# Nanobody design against a Flavobacteriaceae helix-turn-helix protein

The target is a helix-turn-helix type 11 domain-containing protein from Flavobacteriaceae, possibly just one domain of it. The binder is a 122-residue nanobody, numbered sequentially rather than by an antibody scheme.

Target sequence: MDIRVINKIHERILKESTGTPKELAYALNVSERTVYNYIKFMRLELKAPIIYNRIKDTYEYETICNINFIHIESF

Starting nanobody: QVQLVESGGGLVQPGGSLRLSCAASGFTSDYYPMGWYRQAPGKQRELVARFFSESITKYADSVKGRFTISGDNAKNTVYLQMNSLKPEDTAVYYCNARDVESGPPPREYDYWGQGTQVTVSS

The predicted pose of the binder on its target:
Amino acid sequence: MDIRVINKIHERILKESTGTPKELAYALNVSERTVYNYIKFMRLELKAPIIYNRIKDTYEYETICNINFIHIESF
Amino acid sequence: QVQLVESGGGLVQPGGSLRLSCAASGFTSDYYPMGWYRQAPGKQRELVARFFSESITKYADSVKGRFTISGDNAKNTVYLQMNSLKPEDTAVYYCNARDVESGPPPREYDYWGQGTQVTVSS
Repeated sequence: MDIRVINKIHERILKESTGTPKELAYALNVSERTVYNYIKFMRLELKAPIIYNRIKDTYEYETICNINFIHIESF
Repeated sequence: QVQLVESGGGLVQPGGSLRLSCAASGFTSDYYPMGWYRQAPGKQRELVARFFSESITKYADSVKGRFTISGDNAKNTVYLQMNSLKPEDTAVYYCNARDVESGPPPREYDYWGQGTQVTVSS
């Protein structure tokens, strides 16, 4: 997992402006499968409270989430 | 088949304490954050607390400082420690698990337990 990509996803989720998984993949210049893999990693390994809002077509945090990139390096 | 089994409800005097437990089984997903909702007679069901990790939890304002949600490392069981109980806390308490699908399209499904009654009265 690339920490820089995780940070880009995190910032877009904070703004509630990721778009659909396909749109996010385009914005990040990765495949849609890669987006799903990053979301899965953030949920399972980083315990991020990510949900998908189908009305707004965006990923968002269900509660306040701070990702400390110093701690990510221990994975 | 997905099951959520609550326990720990009962009758308690104001200022008392109760500890609710909810055990999940039958999930094939690895990510199903759990929590507690409650519903008093004549009111809508409301969030009480959700557990995402030991460092990420969410509480309703009305219970902050009095209730604590916790879970085990396997995340198949969550607990709600309820202290300083008030008559206003009287409700049926429902365990919830939100199963989050990442696939196209991303979806979420809520699963509910049968509920456990909490009654706070003298």

The target's site spans helices (P21, Y36, I39, K40, R43, L44), strands (I50, I51, Y52, Y59) and loops (K47 to P49, R54, E62 to I64). Every structure and binding outcome here is computed, not measured. The starting nanobody has no reliable placement on the target.

## CDR3 and the aromatic patch

When P106M is modeled, the complex is stabilized. A defined pose appears, with this CDR3 methionine against the target's P21, Y36, Y52 and Y59 and its backbone hydrogen-bonded to R54. A flexible, nonpolar side chain plausibly suits this cluster of rings. The swap is kept.

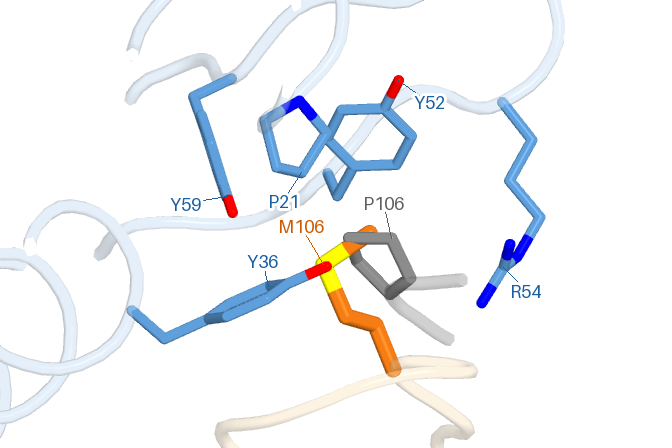
P106M beside target P21, Y36, Y52, R54 and Y59, with the old side chain gray, the new one orange and target residues blue. Dashes in these pictures mark polar contacts in a single prediction; the text goes by what most predictions agree on, which may be fewer bonds.

## The target's loops and the R43 helix

Think of I56P, in CDR2, as a large downgrade to predicted binding. Isoleucine rests on target P49, whereas the proline variant cannot be placed reliably. Losing that nonpolar contact or constraining the backbone could be responsible. I56 stays.

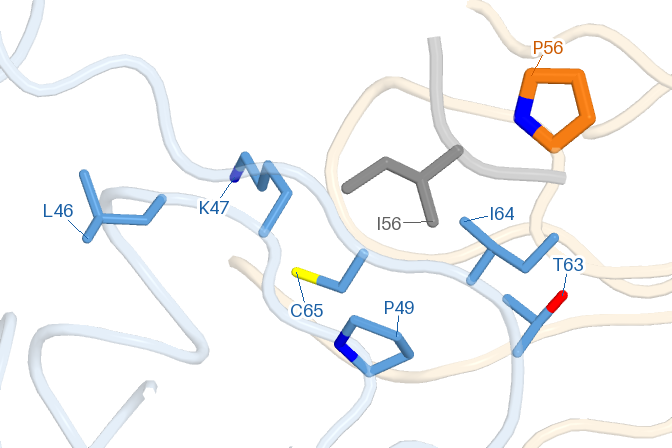
I56P laid onto the earlier pose, near target K47, P49, T63 and I64.

On this prediction, E101D in CDR3 would make binding much weaker. The glutamate only grazes target R43, yet shortening it by one carbon leaves no dependable pose. So slight a contact does not explain the loss. E101 stays.

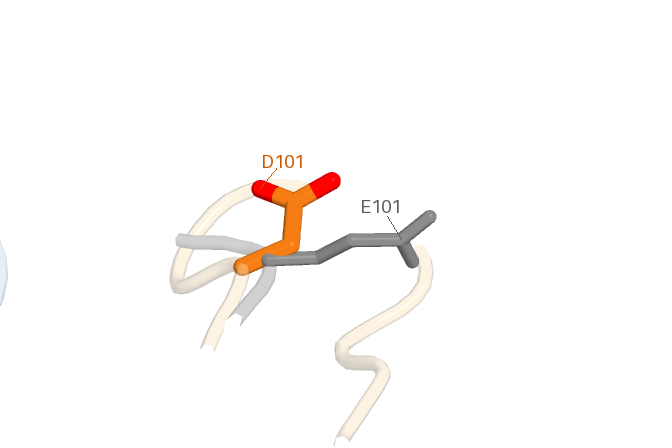
E101D, with no target residue close enough to draw.

Judged against the best design so far, T57N in CDR2 improves predicted binding. Both side chains merely brush target T63. Elsewhere, binder S102 gains a hydrogen bond to target R43, while binder Y31 loses one to the backbone of target A48, so the benefit may be indirect. N57 is carried forward.

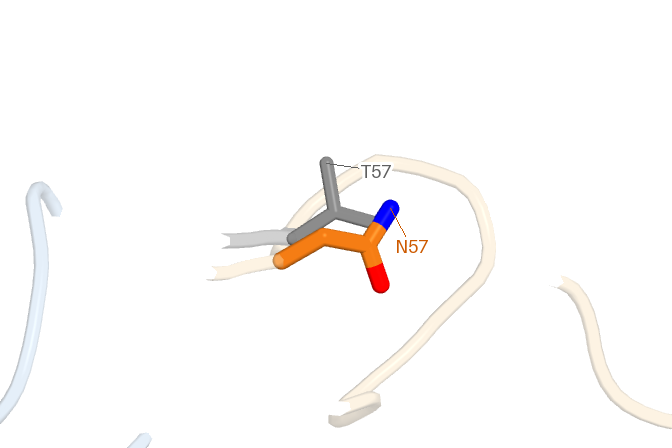
T57N, with no target residue near enough to show.

When I56P is modeled with N57 present, the complex is destabilized. This time a pose holds: the proline gives up target P49 for contact with I64 and a backbone hydrogen bond to T63. Contact with target K47 passes from binder S53 to binder E54. The new contacts apparently do not compensate, and I56 remains.

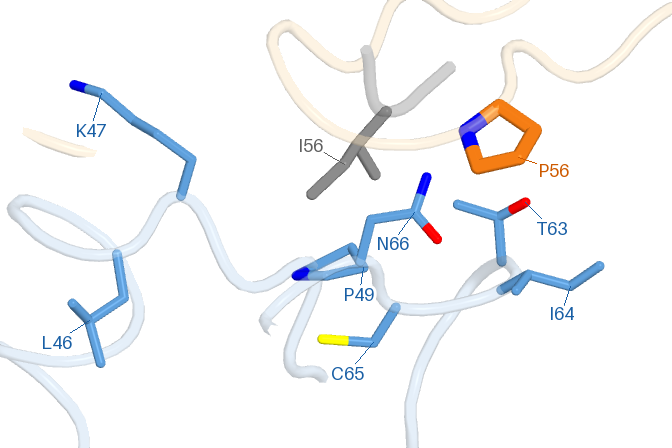
I56P among target K47, P49, T63 and I64.

Think of F52Y, in CDR2, as an upgrade to predicted binding. The ring still lies against target P49 and E62, leaving T63 but adding a hydrogen bond to E62, whose carboxylate is a natural partner for a hydroxyl. Binder K58 also meets E62, and the backbone of binder N57 bonds to T63. The tyrosine is adopted.

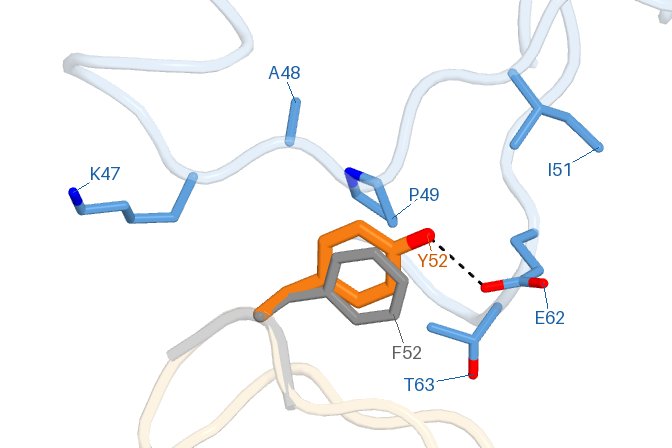
F52Y near target P49, E62 and T63.

On this prediction, Y31F+Y52F+E101D would make binding far weaker. Beforehand, binder Y31 in CDR1 lies on target R43 and L44, binder Y52 bonds to E62, and binder E101 skims R43; afterward there is no trustworthy pose. Aspartate at 101 and phenylalanine at 52 have each fared worse separately, making them plausible contributors. None of the swaps is kept.

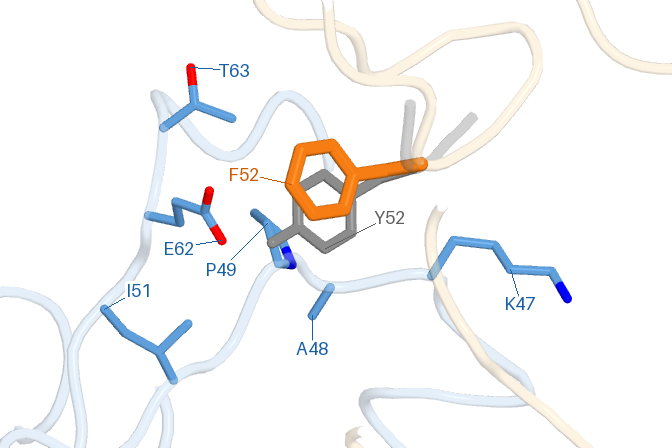
The Y52F swap near target P49, E62 and T63.

## CDR1 and CDR3 along the helices

Judged against the best design so far, Y31F+P33Y+P104D confers better predicted binding. F31 preserves the contacts with target R43 and L44. In CDR1, where P33 had no lasting contact, tyrosine lies against target R43 and hydrogen-bonds to both it and the A48 backbone. In CDR3, D104 adds a hydrogen bond to the contact proline made with target Y36.

The pose shifts, bringing binder V100 onto target R43, binder P105 onto P21, and the backbone of binder G103 into a bond with Y59. CDR2 gives up some contacts with target K47, E62 and T63. The new hydrogen bonds may explain the gain, though no swap can be credited alone. All three go forward.

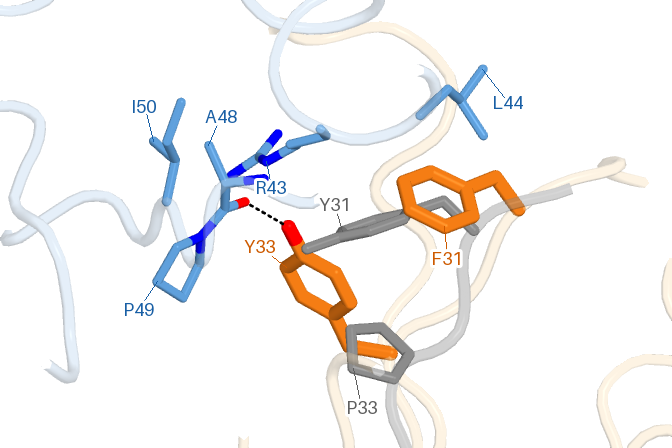
Y31F and P33Y near target R43, L44, A48 and P49.

When I56Y+G103F+M106D is modeled, the complex is strongly destabilized. Binder I56 had rested on target P49, G103 had bonded through its backbone to target Y59, and M106 by now only brushed target R54. The variant has no reliable pose. A ring replacing glycine may crowd the interface, but the effects cannot be separated. The set is dropped.

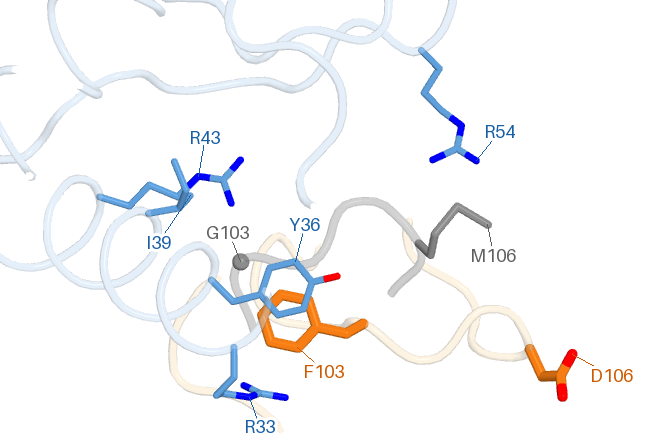
G103F and M106D laid onto the earlier pose, near target Y36, I39, R43 and R54.

## Target E62, the aromatic patch and the K40 edge

Think of the binder swap Y52L as a downgrade to predicted binding. Leucine still touches target P49 and E62 but cannot make the hydrogen bond, and binder Y33 trades packing on target R43 for I51. Tyrosine has now outperformed both leucine and phenylalanine, which suggests its hydroxyl matters. It stays.

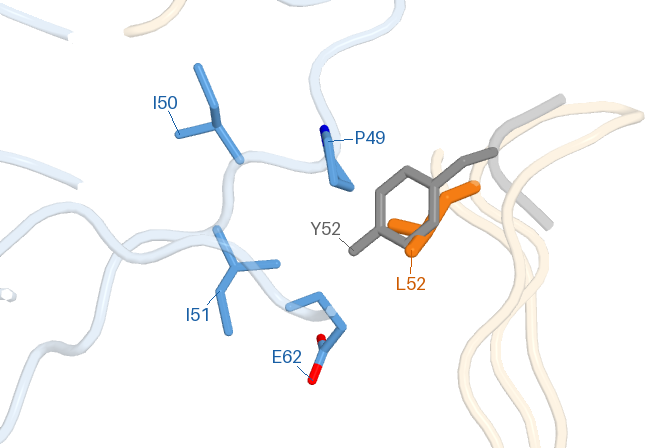
Y52L beside target P49, I51 and E62.

On this prediction, P105L would make binding much weaker. This CDR3 proline nestles against target P21, Y52 and Y59, with a backbone hydrogen bond to R54; with leucine, the pose becomes uncertain. The compact ring probably fits the patch while holding the loop in shape. P105 is retained.

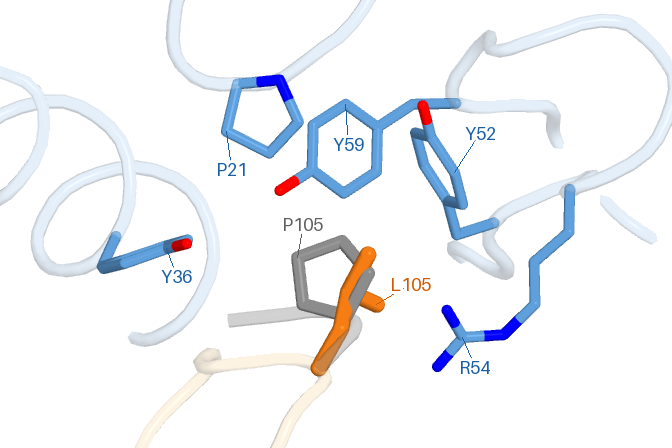
P105L beside target P21, Y36, Y52, R54 and Y59.

Judged against the best design so far, E101Y leaves predicted binding about the same. The glutamate now just grazes target K40, whereas tyrosine lies against K40 and L44. Extra contact here brings no clear benefit, so E101 remains.

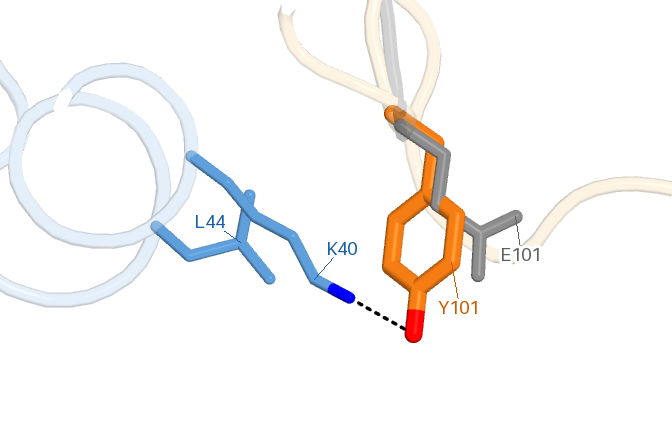
E101Y beside target K40 and L44.

When K58Y in CDR2 is modeled, the complex is essentially unaffected. Lysine touches target E62; tyrosine touches E62 and T63, and binder R50 also settles against E62. A positive charge at 58 seems dispensable, but with no clear gain the lysine stays.

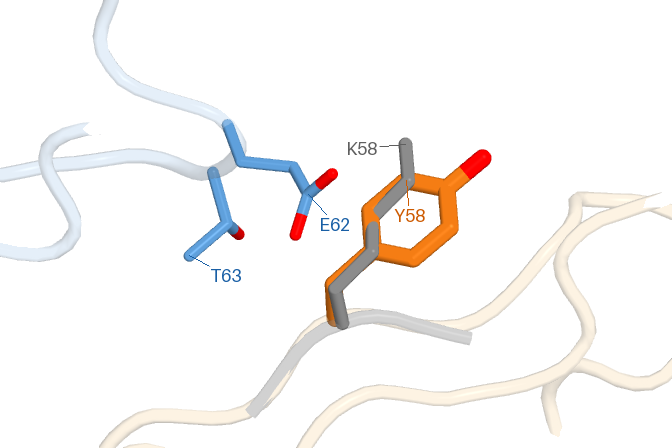
K58Y beside target E62 and T63.

## Target R43 and Y36

Think of Y33T+E101R+P105F as a large downgrade to predicted binding. T33 loses the tyrosine's hold on target R43 and A48, while R101 gains a backbone hydrogen bond to target K40. F105 touches target P21, Y52 and R54 but lacks the Y59 contact and the bond to R54. Binder F31 also leaves target R43, and CDR2 loses packing on E62 while regaining K47 and T63. Disturbing two anchors probably outweighs the gains, and the variant is set aside.

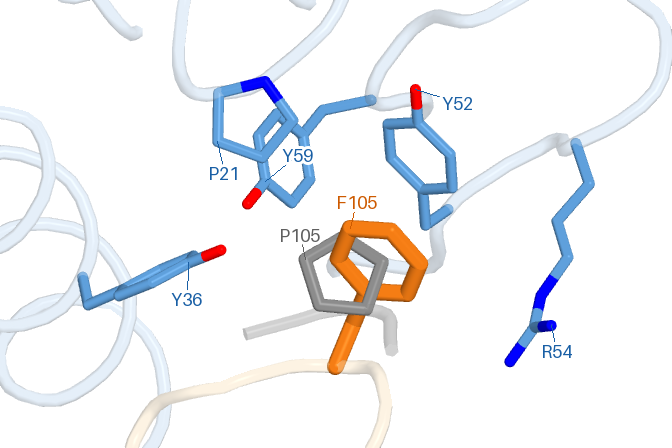
The P105F swap among target P21, Y36, Y52, R54 and Y59.

On this prediction, D104F would make binding far weaker. Phenylalanine still lies against target Y36, but the hydrogen bond is gone. This position appears to need a polar partner for that tyrosine more than a second ring. D104 stays.

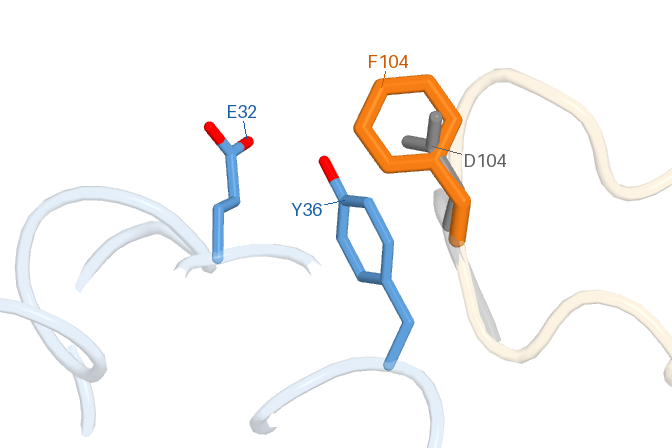
D104F near target E32 and Y36.

Judged against the best design so far, Y33R+V100G+S102I greatly diminishes predicted binding. Binder R33 only brushes target I51, forfeiting the bonds to R43 and A48. G100 exchanges valine's contact with target R43 for a backbone bond to K40. I102, where serine grazed target Y36, meets I39, R43 and Y59 and bonds to Y59 through its backbone.

The pose shifts: binder F31 leaves target R43 and L44, and binder G103 loses its bond to Y59, despite new contacts from binder Y32, R50 and S53. Dismantling the arrangement around target R43 is a plausible cause, though no swap is isolated. None is kept.

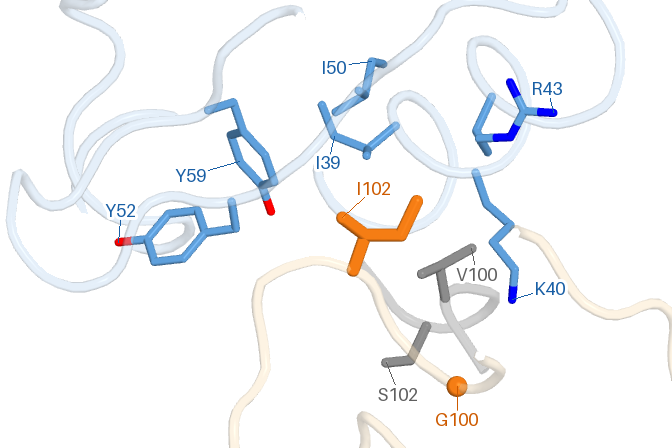
S102I and V100G, with the old binder laid onto the new pose, near target I39, K40, R43 and Y59.

## What this target wants

The best design overall is Y31F+P33Y+F52Y+T57N+P104D+P106M, with a confidently modeled interface and far better predicted binding than the start.

Final nanobody: QVQLVESGGGLVQPGGSLRLSCAASGFTSDFYYMGWYRQAPGKQRELVARFYSESINKYADSVKGRFTISGDNAKNTVYLQMNSLKPEDTAVYYCNARDVESGDPMREYDYWGQGTQVTVSS

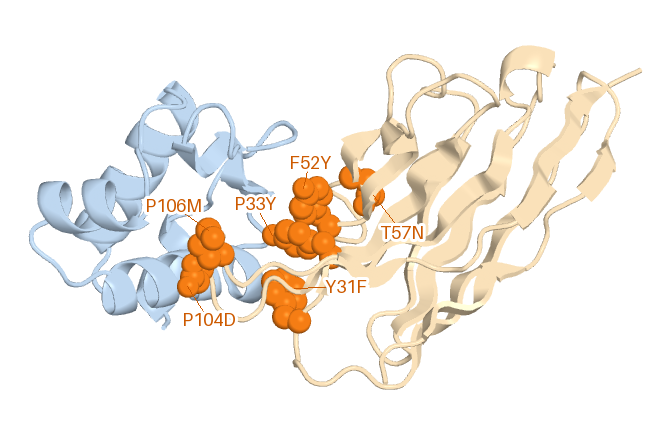
The final complex, with the target pale blue, the binder pale orange and side chains that differ from the start as orange spheres.

The predictions favor surrounding target R43 with an aromatic ring at binder 31, which also covers L44, tyrosine at 33, which also bonds to the A48 backbone, and valine at 100. Binder E108 adds a salt bridge to R43.

At target P49 and E62, they favor a nonpolar isoleucine at binder 56 and a hydrogen-bonding tyrosine at 52, with binder R50 forming a salt bridge to E62. On the aromatic patch, they favor binder G103 bonding to target Y59, aspartate at 104 bonding to Y36, and proline at 105 against the target's P21, Y52 and Y59. Binder M106 and N57 each help when introduced, though neither is a main contact in the final pose.

The predictions disfavor proline at binder 56, aspartate at 101, larger side chains at 105, and nonpolar replacements at 52 or 104. Replacing Y33 or G103 also fares badly, though only tested in combination. Tyrosine at 58 or 101 is tolerated without benefit, suggesting that well-placed hydrogen bonds and a snug CDR3 matter more here than added contact area.